# Reading a nanobody interface with the putative mono-oxygenase ydhR

Our target was the putative mono-oxygenase ydhR from Actinomycetes: MRIRIVTFGLTIPVESYNAHAVQIAPEFTAWPGLLGKWWLSDTVSATFGGVYLFASRRDADRSRETGLFQGLFANPALKDITVQEYDVLDTATAITAPTTQTSALQETP

Our starting binder was a nanobody of 122 residues: EVQLVESGGGLVQPGGSLTLSCAASGFTFSDYVMAWYRQAPGKKRELVAGISLEGSAKYMDSVKGRFTISRDNAKNSVYLQMNSLRAEDTAVYYCARVDNGFGIGNPNYLSWGQGTLVTVSS

Predicted complex (target, then binder):
Amino acid sequence: MRIRIVTFGLTIPVESYNAHAVQIAPEFTAWPGLLGKWWLSDTVSATFGGVYLFASRRDADRSRETGLFQGLFANPALKDITVQEYDVLDTATAITAPTTQTSALQETP
Amino acid sequence: EVQLVESGGGLVQPGGSLTLSCAASGFTFSDYVMAWYRQAPGKKRELVAGISLEGSAKYMDSVKGRFTISRDNAKNSVYLQMNSLRAEDTAVYYCARVDNGFGIGNPNYLSWGQGTLVTVSS
Repeated sequence: MRIRIVTFGLTIPVESYNAHAVQIAPEFTAWPGLLGKWWLSDTVSATFGGVYLFASRRDADRSRETGLFQGLFANPALKDITVQEYDVLDTATAITAPTTQTSALQETP
Repeated sequence: EVQLVESGGGLVQPGGSLTLSCAASGFTFSDYVMAWYRQAPGKKRELVAGISLEGSAKYMDSVKGRFTISRDNAKNSVYLQMNSLRAEDTAVYYCARVDNGFGIGNPNYLSWGQGTLVTVSS
């Protein structure tokens, strides 16, 4: 599995971000291999973004070709965008995150 | 009904300048991210520049330093100042309302104008 962590600030009101995020969230359900996405809205640190769990590095790489991902960097509503990606230690993660591993259990031989 | 009417296109020599305008009606203009897109013959429509409701602007790399997007919320208008024009800037330019500001790269979240043709030719 592969994790992507995206963080950014806003050039628009937080209420606008929250409303637009809910409206666009269904588009991510069509991403191949996206197992989950946690939307960040931390008003104390003014940090927004998402944590993505992909089934594979290939799925994560293919998602970078989408208009949703590429549009992130051209979006004038966002500032200070950072993107970090990490491989997951799947064996240890399966012990601690059983609810998020339903898809991985289906793929175990 | 959402209406976006582009104007200011035309024929210009390389190195020349043009100002595009987009008049908006049928919605609360100040609540929306606005953008300029362009489509060259045989190519997909691509984002050129966007401007947030707060006035923050972003540009594609190939136009940075040459193009300036601006908006006038009192006039319900968005503008694209194009300087140092090149042959590769030849395209139909479209004004777009970004219906969801976080979907700016997705045509499902855009309302389009009719376009205005810009031709850069010696």

Let's begin with the site. On the target, one helical stretch supplied Y17, H20, Q23, I24 and E27, and another ran from G67 to A74. Loops contributed T11 and I12, along with N75 through L78. The nanobody set CDR2 against those loops, while CDR3 reached the helices and placed its F102 in a largely hydrophobic patch.

Every structure and every effect on binding here was computed, and none was measured. Numbering is sequential along each chain, with no antibody scheme. Each mutant was built on, and compared with, the best design so far, which I'll call the reference. Substitutions are always in the binder.

## 1. G105F

For the G105F mutant, the predicted strength of binding shrank. G105, in CDR3, had only grazed the target's G67 and G71, and with phenylalanine there, the binder could not be placed reliably. That leaves us no contacts to explain why the ring fared poorly in this background. The starting design remained the reference.

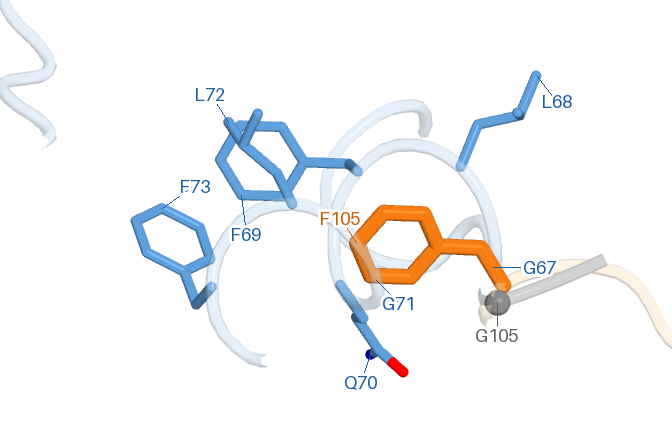
G105F laid onto the earlier design's pose near target residues G67 to F73, with the old side chain gray, the new one orange and the target's residues blue. In every panel, a dashed line is a polar contact in that particular model; only those that persist from model to model count as bonds in the text.

## 2. I104L

The I104L mutant showed reduced binding to the target in the prediction. I104, also in CDR3, had rested against the target's G71 and N75, whereas leucine gave no dependable binding geometry. The two side chains are isomers, so we might infer that shape mattered here beyond hydrophobicity alone. Isoleucine stayed.

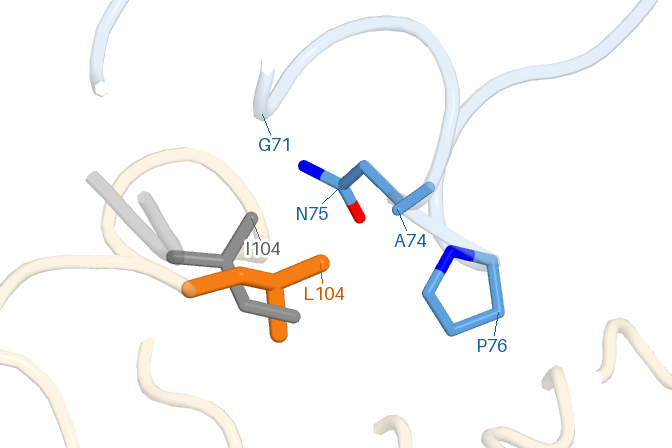
I104L beside target residues G71, A74, N75 and P76.

## 3. D99Q

For D99Q, the computed verdict was an impaired binder. The CDR3 aspartate had made only glancing contact with the target's H20 and Q23, and the mutant's placement was uncertain. Glutamine is longer and uncharged, and may have disturbed the loop itself, though the contacts cannot tell us. The reference was unchanged.

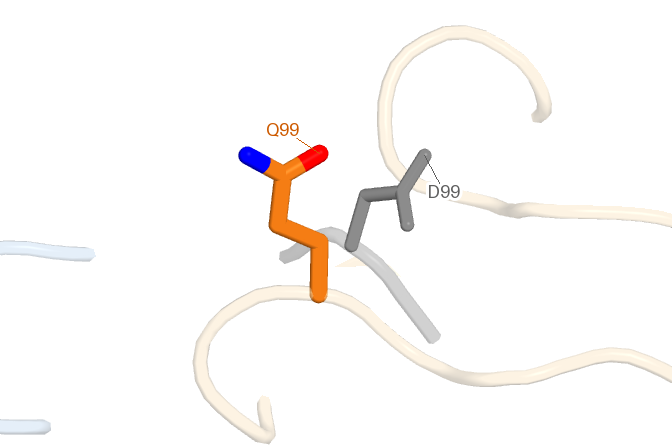
D99Q, with no target residue close enough to be drawn.

## 4. I104A

With I104A, the modelled strength of binding fell. Alanine removed most of the side chain that had met the target's G71 and N75, and no trustworthy complex emerged. Taken with leucine, this suggests that the position benefited from both the bulk and the branching of isoleucine, which was retained.

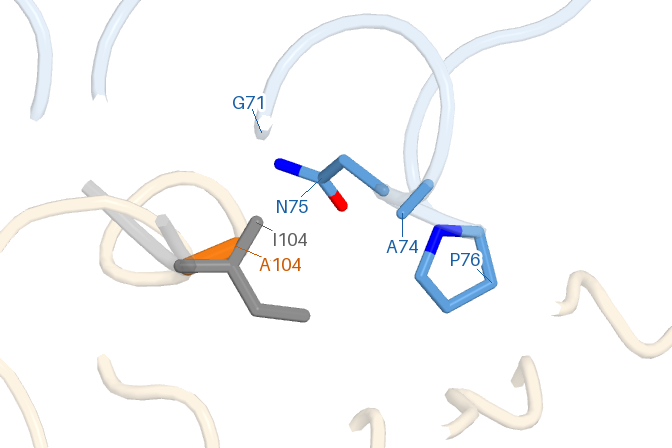
I104A beside target residues G71, A74, N75 and P76.

## 5. E54D

The E54D mutant showed improved predicted binding. In CDR2, glutamate had leaned on the target's T11, which the shorter aspartate scarcely reached. Elsewhere, binder N100 lost its hydrogen bond to the backbone of target H20, and binder I104 came away from target G71. Notice that these are all losses, so the contacts don't explain the gain. This mutant became the reference.

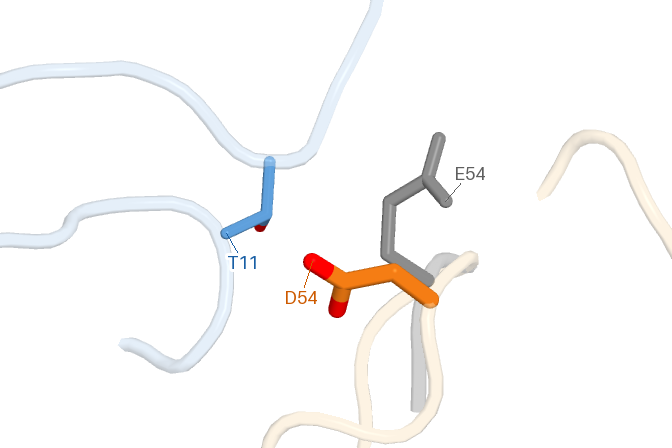
E54D near target T11, with the old binder laid onto the new pose.

## 6. G101F

For G101F, the prediction returned an improved binder. This CDR3 glycine had offered just a backbone hydrogen bond to the target's N75. Phenylalanine kept it, added a backbone bond to target H20, and settled against I12, Y17, H20, A77 and L78.

Its neighbors adjusted too. Binder N100 regained its bond to the H20 backbone, and binder F102 reached the target's A21 and W39, although binder N106 and Y109 lost hydrogen bonds to target E27 and the Q23 backbone, respectively. Covering more hydrophobic surface plausibly outweighed those losses. G101F was carried forward.

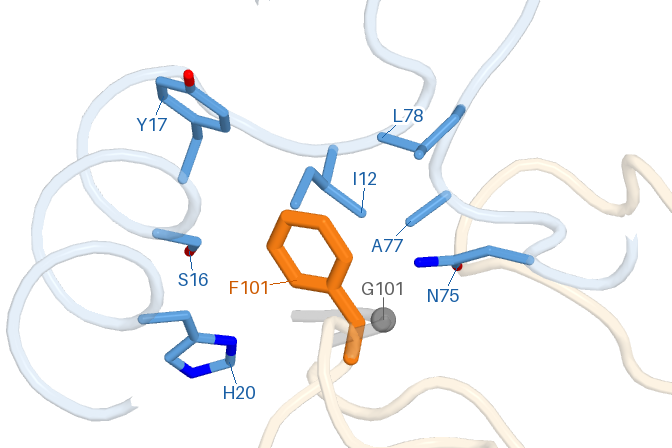
G101F among target residues I12, Y17, H20, N75, A77 and L78.

## 7. V33R

For the V33R mutant, the expected strength of binding dropped sharply. V33, in CDR1, had sat against the target's P76, and with arginine the complex could not be modelled with confidence. A long, charged side chain was probably a poor substitute for a compact one beside that nonpolar ring. Valine stayed.

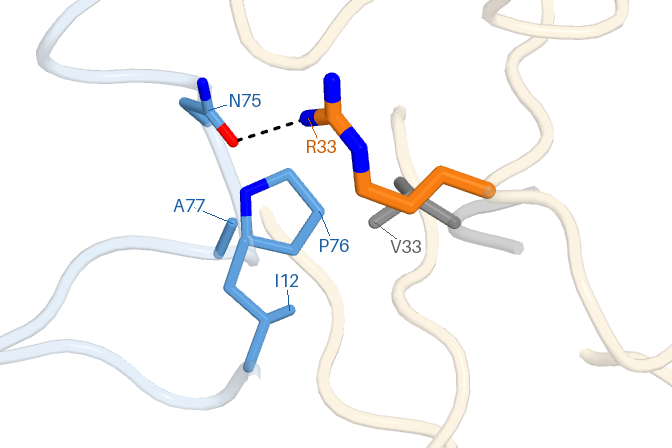
V33R beside target residues I12, N75, P76 and A77.

## 8. F101I

The F101I mutant showed stronger computed binding. Isoleucine preserved this CDR3 position's backbone hydrogen bonds to the target's H20 and N75 and its packing against I12, H20 and A77, while giving up Y17 and L78. So a wider reach wasn't necessarily better. Perhaps the smaller, branched side chain fitted more comfortably or steadied the backbone. The reference now carried D54 and I101.

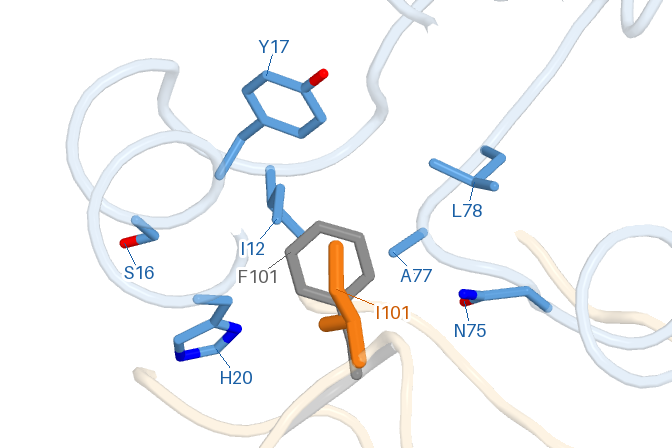
F101I among target residues I12, Y17, H20, N75, A77 and L78.

## 9. G103S

For G103S, the modelled verdict was an equivalent binder. This CDR3 glycine had no consistent contact with the target, and serine just brushed I24. Meanwhile, binder Y109 gained packing against target Q23 and lost its hydrogen bond to E27. There was apparently room for a small side chain but little for it to do, and the reference kept glycine.

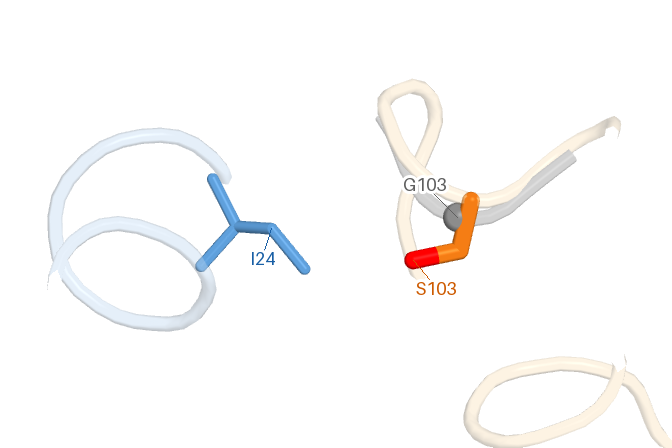
G103S beside target I24.

## 10. V33Y

With V33Y, the predicted strength of binding fell steeply. Like valine, tyrosine lay against the target's P76, and it also reached A77, but binder S52 lost its hydrogen bond to target T11. The large ring may have crowded CDR2 out of position. Together with arginine, it pointed to a size limit at this CDR1 site, and V33 remained.

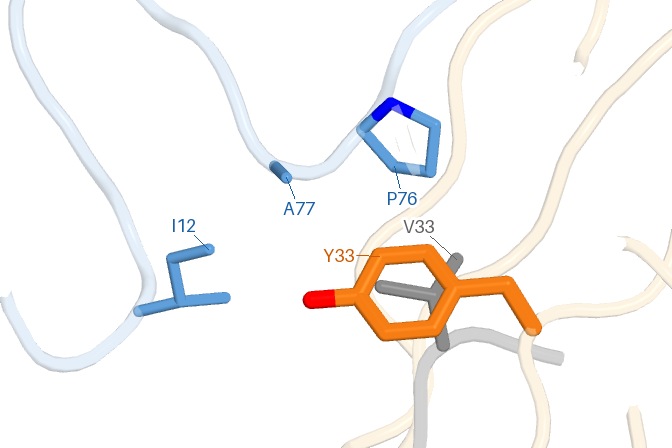
V33Y beside target residues I12, P76 and A77.

## 11. Y109L

The Y109L mutant showed essentially unchanged binding in the calculation. The CDR3 tyrosine had lain against the target's I24 and E27 and hydrogen-bonded to E27, whereas leucine only skimmed I24. Binder N100 also lost its packing with I24, but binder I101 picked up target Y17, and binder I104 picked up A74. Those gains may have offset the losses. The reference kept tyrosine.

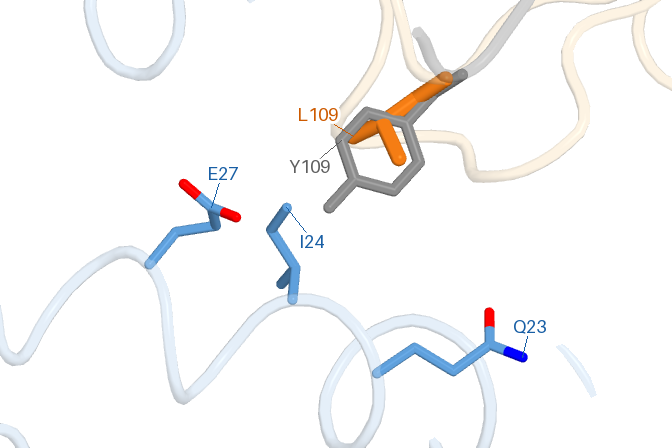
Y109L beside target residues Q23, I24 and E27.

## 12. F102L

F102L came out as an equivalent binder in the prediction. At this CDR3 position, phenylalanine had nestled among the target's Y17, H20, A21, I24 and W39. Leucine held on to Y17, I24 and W39, lost H20 and A21, and added L78. This patch seemed to accept hydrophobic bulk with or without an aromatic ring. F102 stayed.

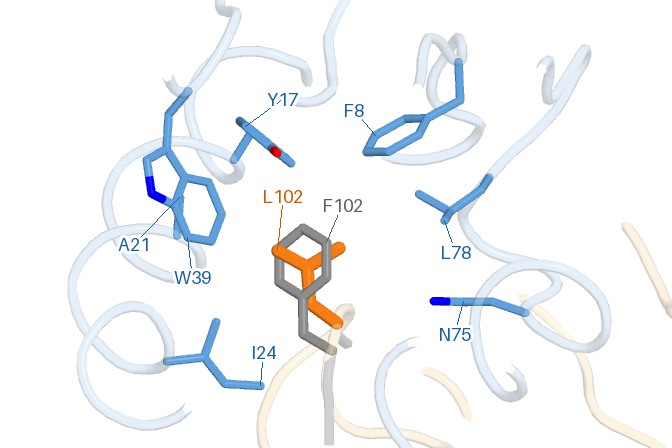
F102L among target residues Y17, A21, I24, W39 and L78.

## 13. S52T

For the S52T mutant, the computed strength of binding declined. The CDR2 serine had hydrogen-bonded to both the backbone and the side chain of target T11 while touching P76. Threonine met P76 and A77 but made neither bond, and binder V33 lost its contact with P76. The hydroxyl was still there, so the extra methyl probably kept it from lining up. Serine was retained.

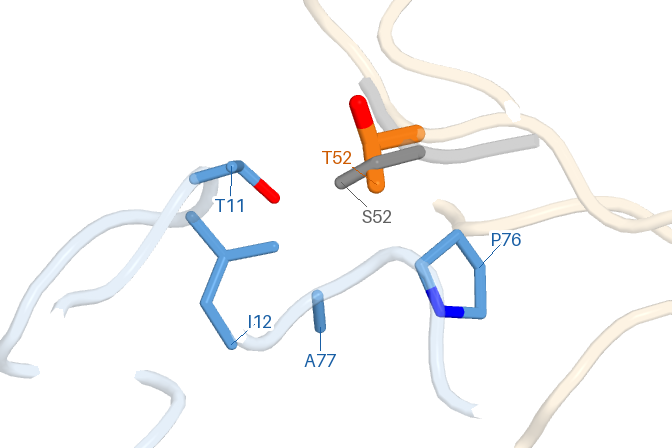
S52T beside target residues T11, I12, P76 and A77.

## 14. S52P

The S52P mutant showed greatly reduced predicted binding. Proline pressed against the target's T11 and P76, but serine's hydrogen bonds were gone. As with threonine, packing apparently could not replace them, and proline's rigid backbone may also have strained CDR2. The reference stood.

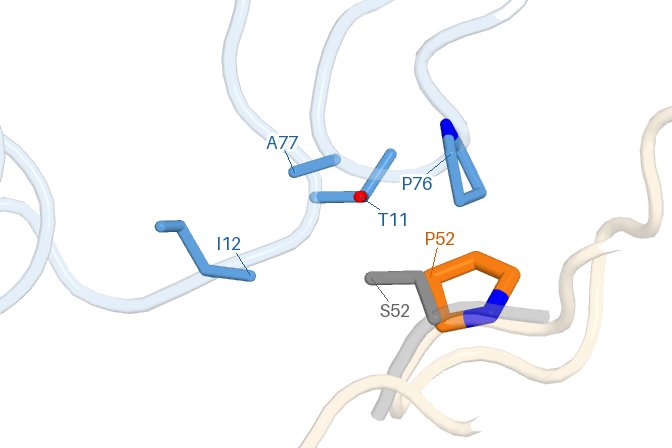
S52P beside target residues T11, I12, P76 and A77.

## 15. D99N

For D99N, the computed verdict was a comparable binder. Asparagine, like aspartate, stayed at the fringe of the target's H20 and Q23. Since it removes the charge at nearly the same size, glutamine's earlier trouble may have come from length, although that was in a different background. D99 remained.

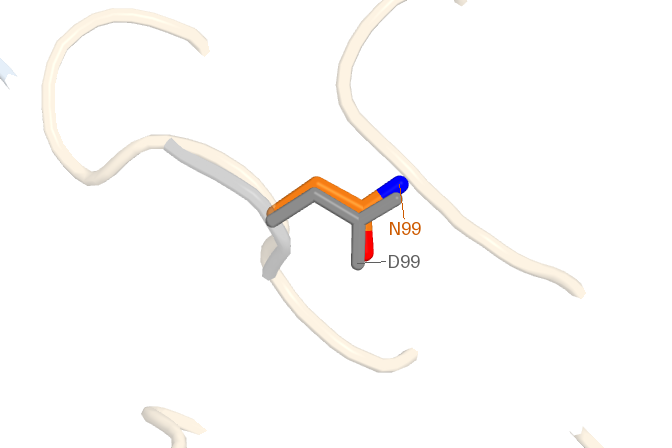
D99N, with no target residue near enough to appear.

## 16. G105F

With G105F, now made on the reference carrying D54 and I101, the predicted strength of binding grew. Glycine had no lasting target contact here, while phenylalanine lay along the target helix at G67, Q70, G71 and A74. Binder F102 also gained contact with target L72. Glycines and alanine leave a helix face shallow and open, which likely suited a flat ring.

Remember that this same substitution had set the starting design back. The intervening changes may have positioned CDR3 to use it, but we can't credit either one alone. This mutant became the reference.

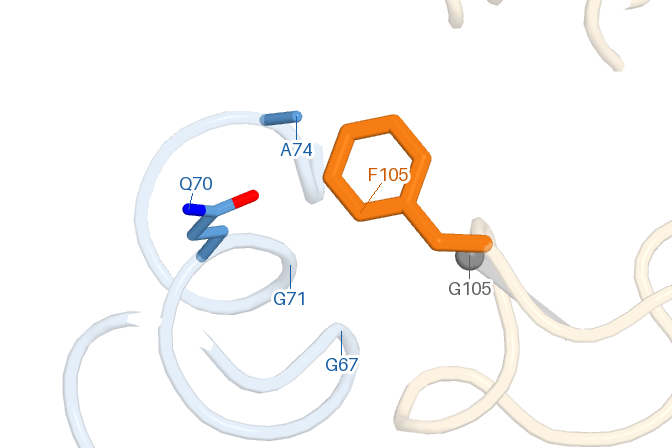
G105F beside target residues G67, Q70, G71 and A74.

## 17. G50K

The G50K mutant showed much weaker modelled binding. G50, in CDR2, had been just within reach of the target's P76, and lysine left the binder without a credible placement. There was probably no room for a long, charged side chain, so even a residue with little contact can be hard to replace. Glycine stayed.

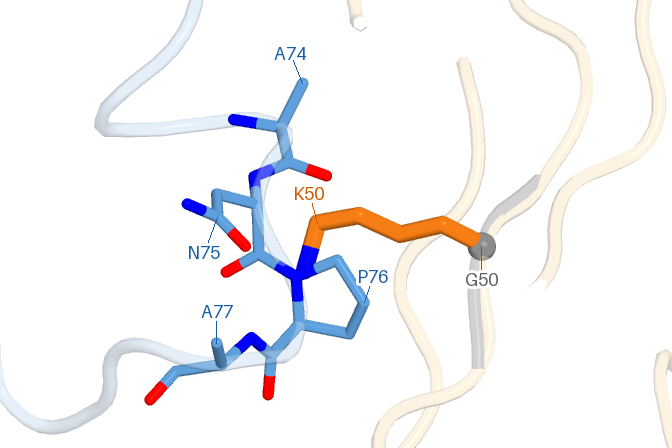
G50K laid onto the earlier design's pose near target residues A74, N75, P76 and A77.

## 18. F105Y

For F105Y, the predicted verdict was an equivalent binder. Tyrosine covered the same target residues as phenylalanine: G67, Q70, G71 and A74. Elsewhere, binder Y109 gained contact with target Q23, and binder S56 lost contact with T11. The ring appeared to do the work, with little added by the hydroxyl, and F105 was kept.

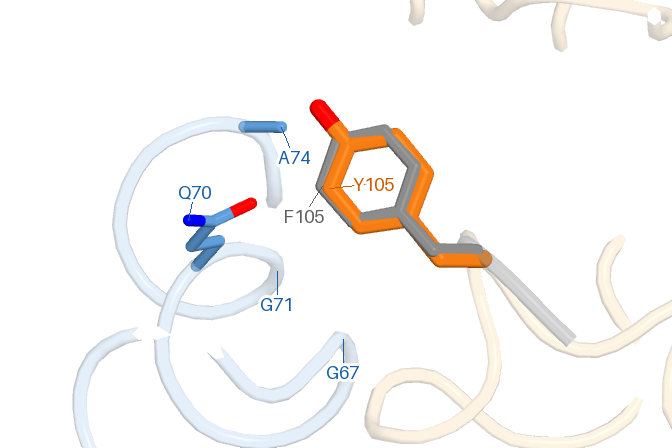
F105Y beside target residues G67, Q70, G71 and A74.

## What this target wants from a binder

The best design overall was mutant 16, which differed from the start by E54D, G101I and G105F: EVQLVESGGGLVQPGGSLTLSCAASGFTFSDYVMAWYRQAPGKKRELVAGISLDGSAKYMDSVKGRFTISRDNAKNSVYLQMNSLRAEDTAVYYCARVDNIFGIFNPNYLSWGQGTLVTVSS

It ranked far above the starting design in predicted binding, and its interface was modelled with confidence.

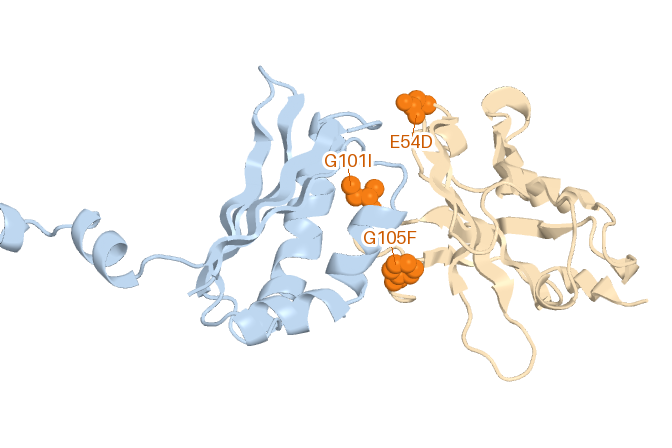
The whole final complex, with the target pale blue, the binder pale orange, and the side chains from E54D, G101I and G105F as orange spheres.

So what should you take away? The predictions favored a hydrophobic CDR3 with well-matched shapes. Isoleucine did best at 101, against the target's I12, H20 and A77, with backbone bonds to H20 and N75. Phenylalanine or leucine served at 102, among target Y17, I24 and W39. Position 104 preferred isoleucine to leucine or alanine. At 105, phenylalanine or tyrosine suited the target's G67 to A74 helix, though the benefit appeared only with D54 and I101 in place.

Around the target's P76, the predictions favored small binder residues: V33, G50 and S52, the last hydrogen-bonded to target T11. Aspartate was preferred to glutamate at 54, for no evident reason. Binder K58 and N100 also supplied hydrogen bonds, but neither was varied.

Asparagine at 99, serine at 103 and leucine at 109 made little predicted difference, while glutamine at 99 and threonine at 52 were disfavored. Above all, the predictions argued against large side chains at 33 or 50, and against proline at 52.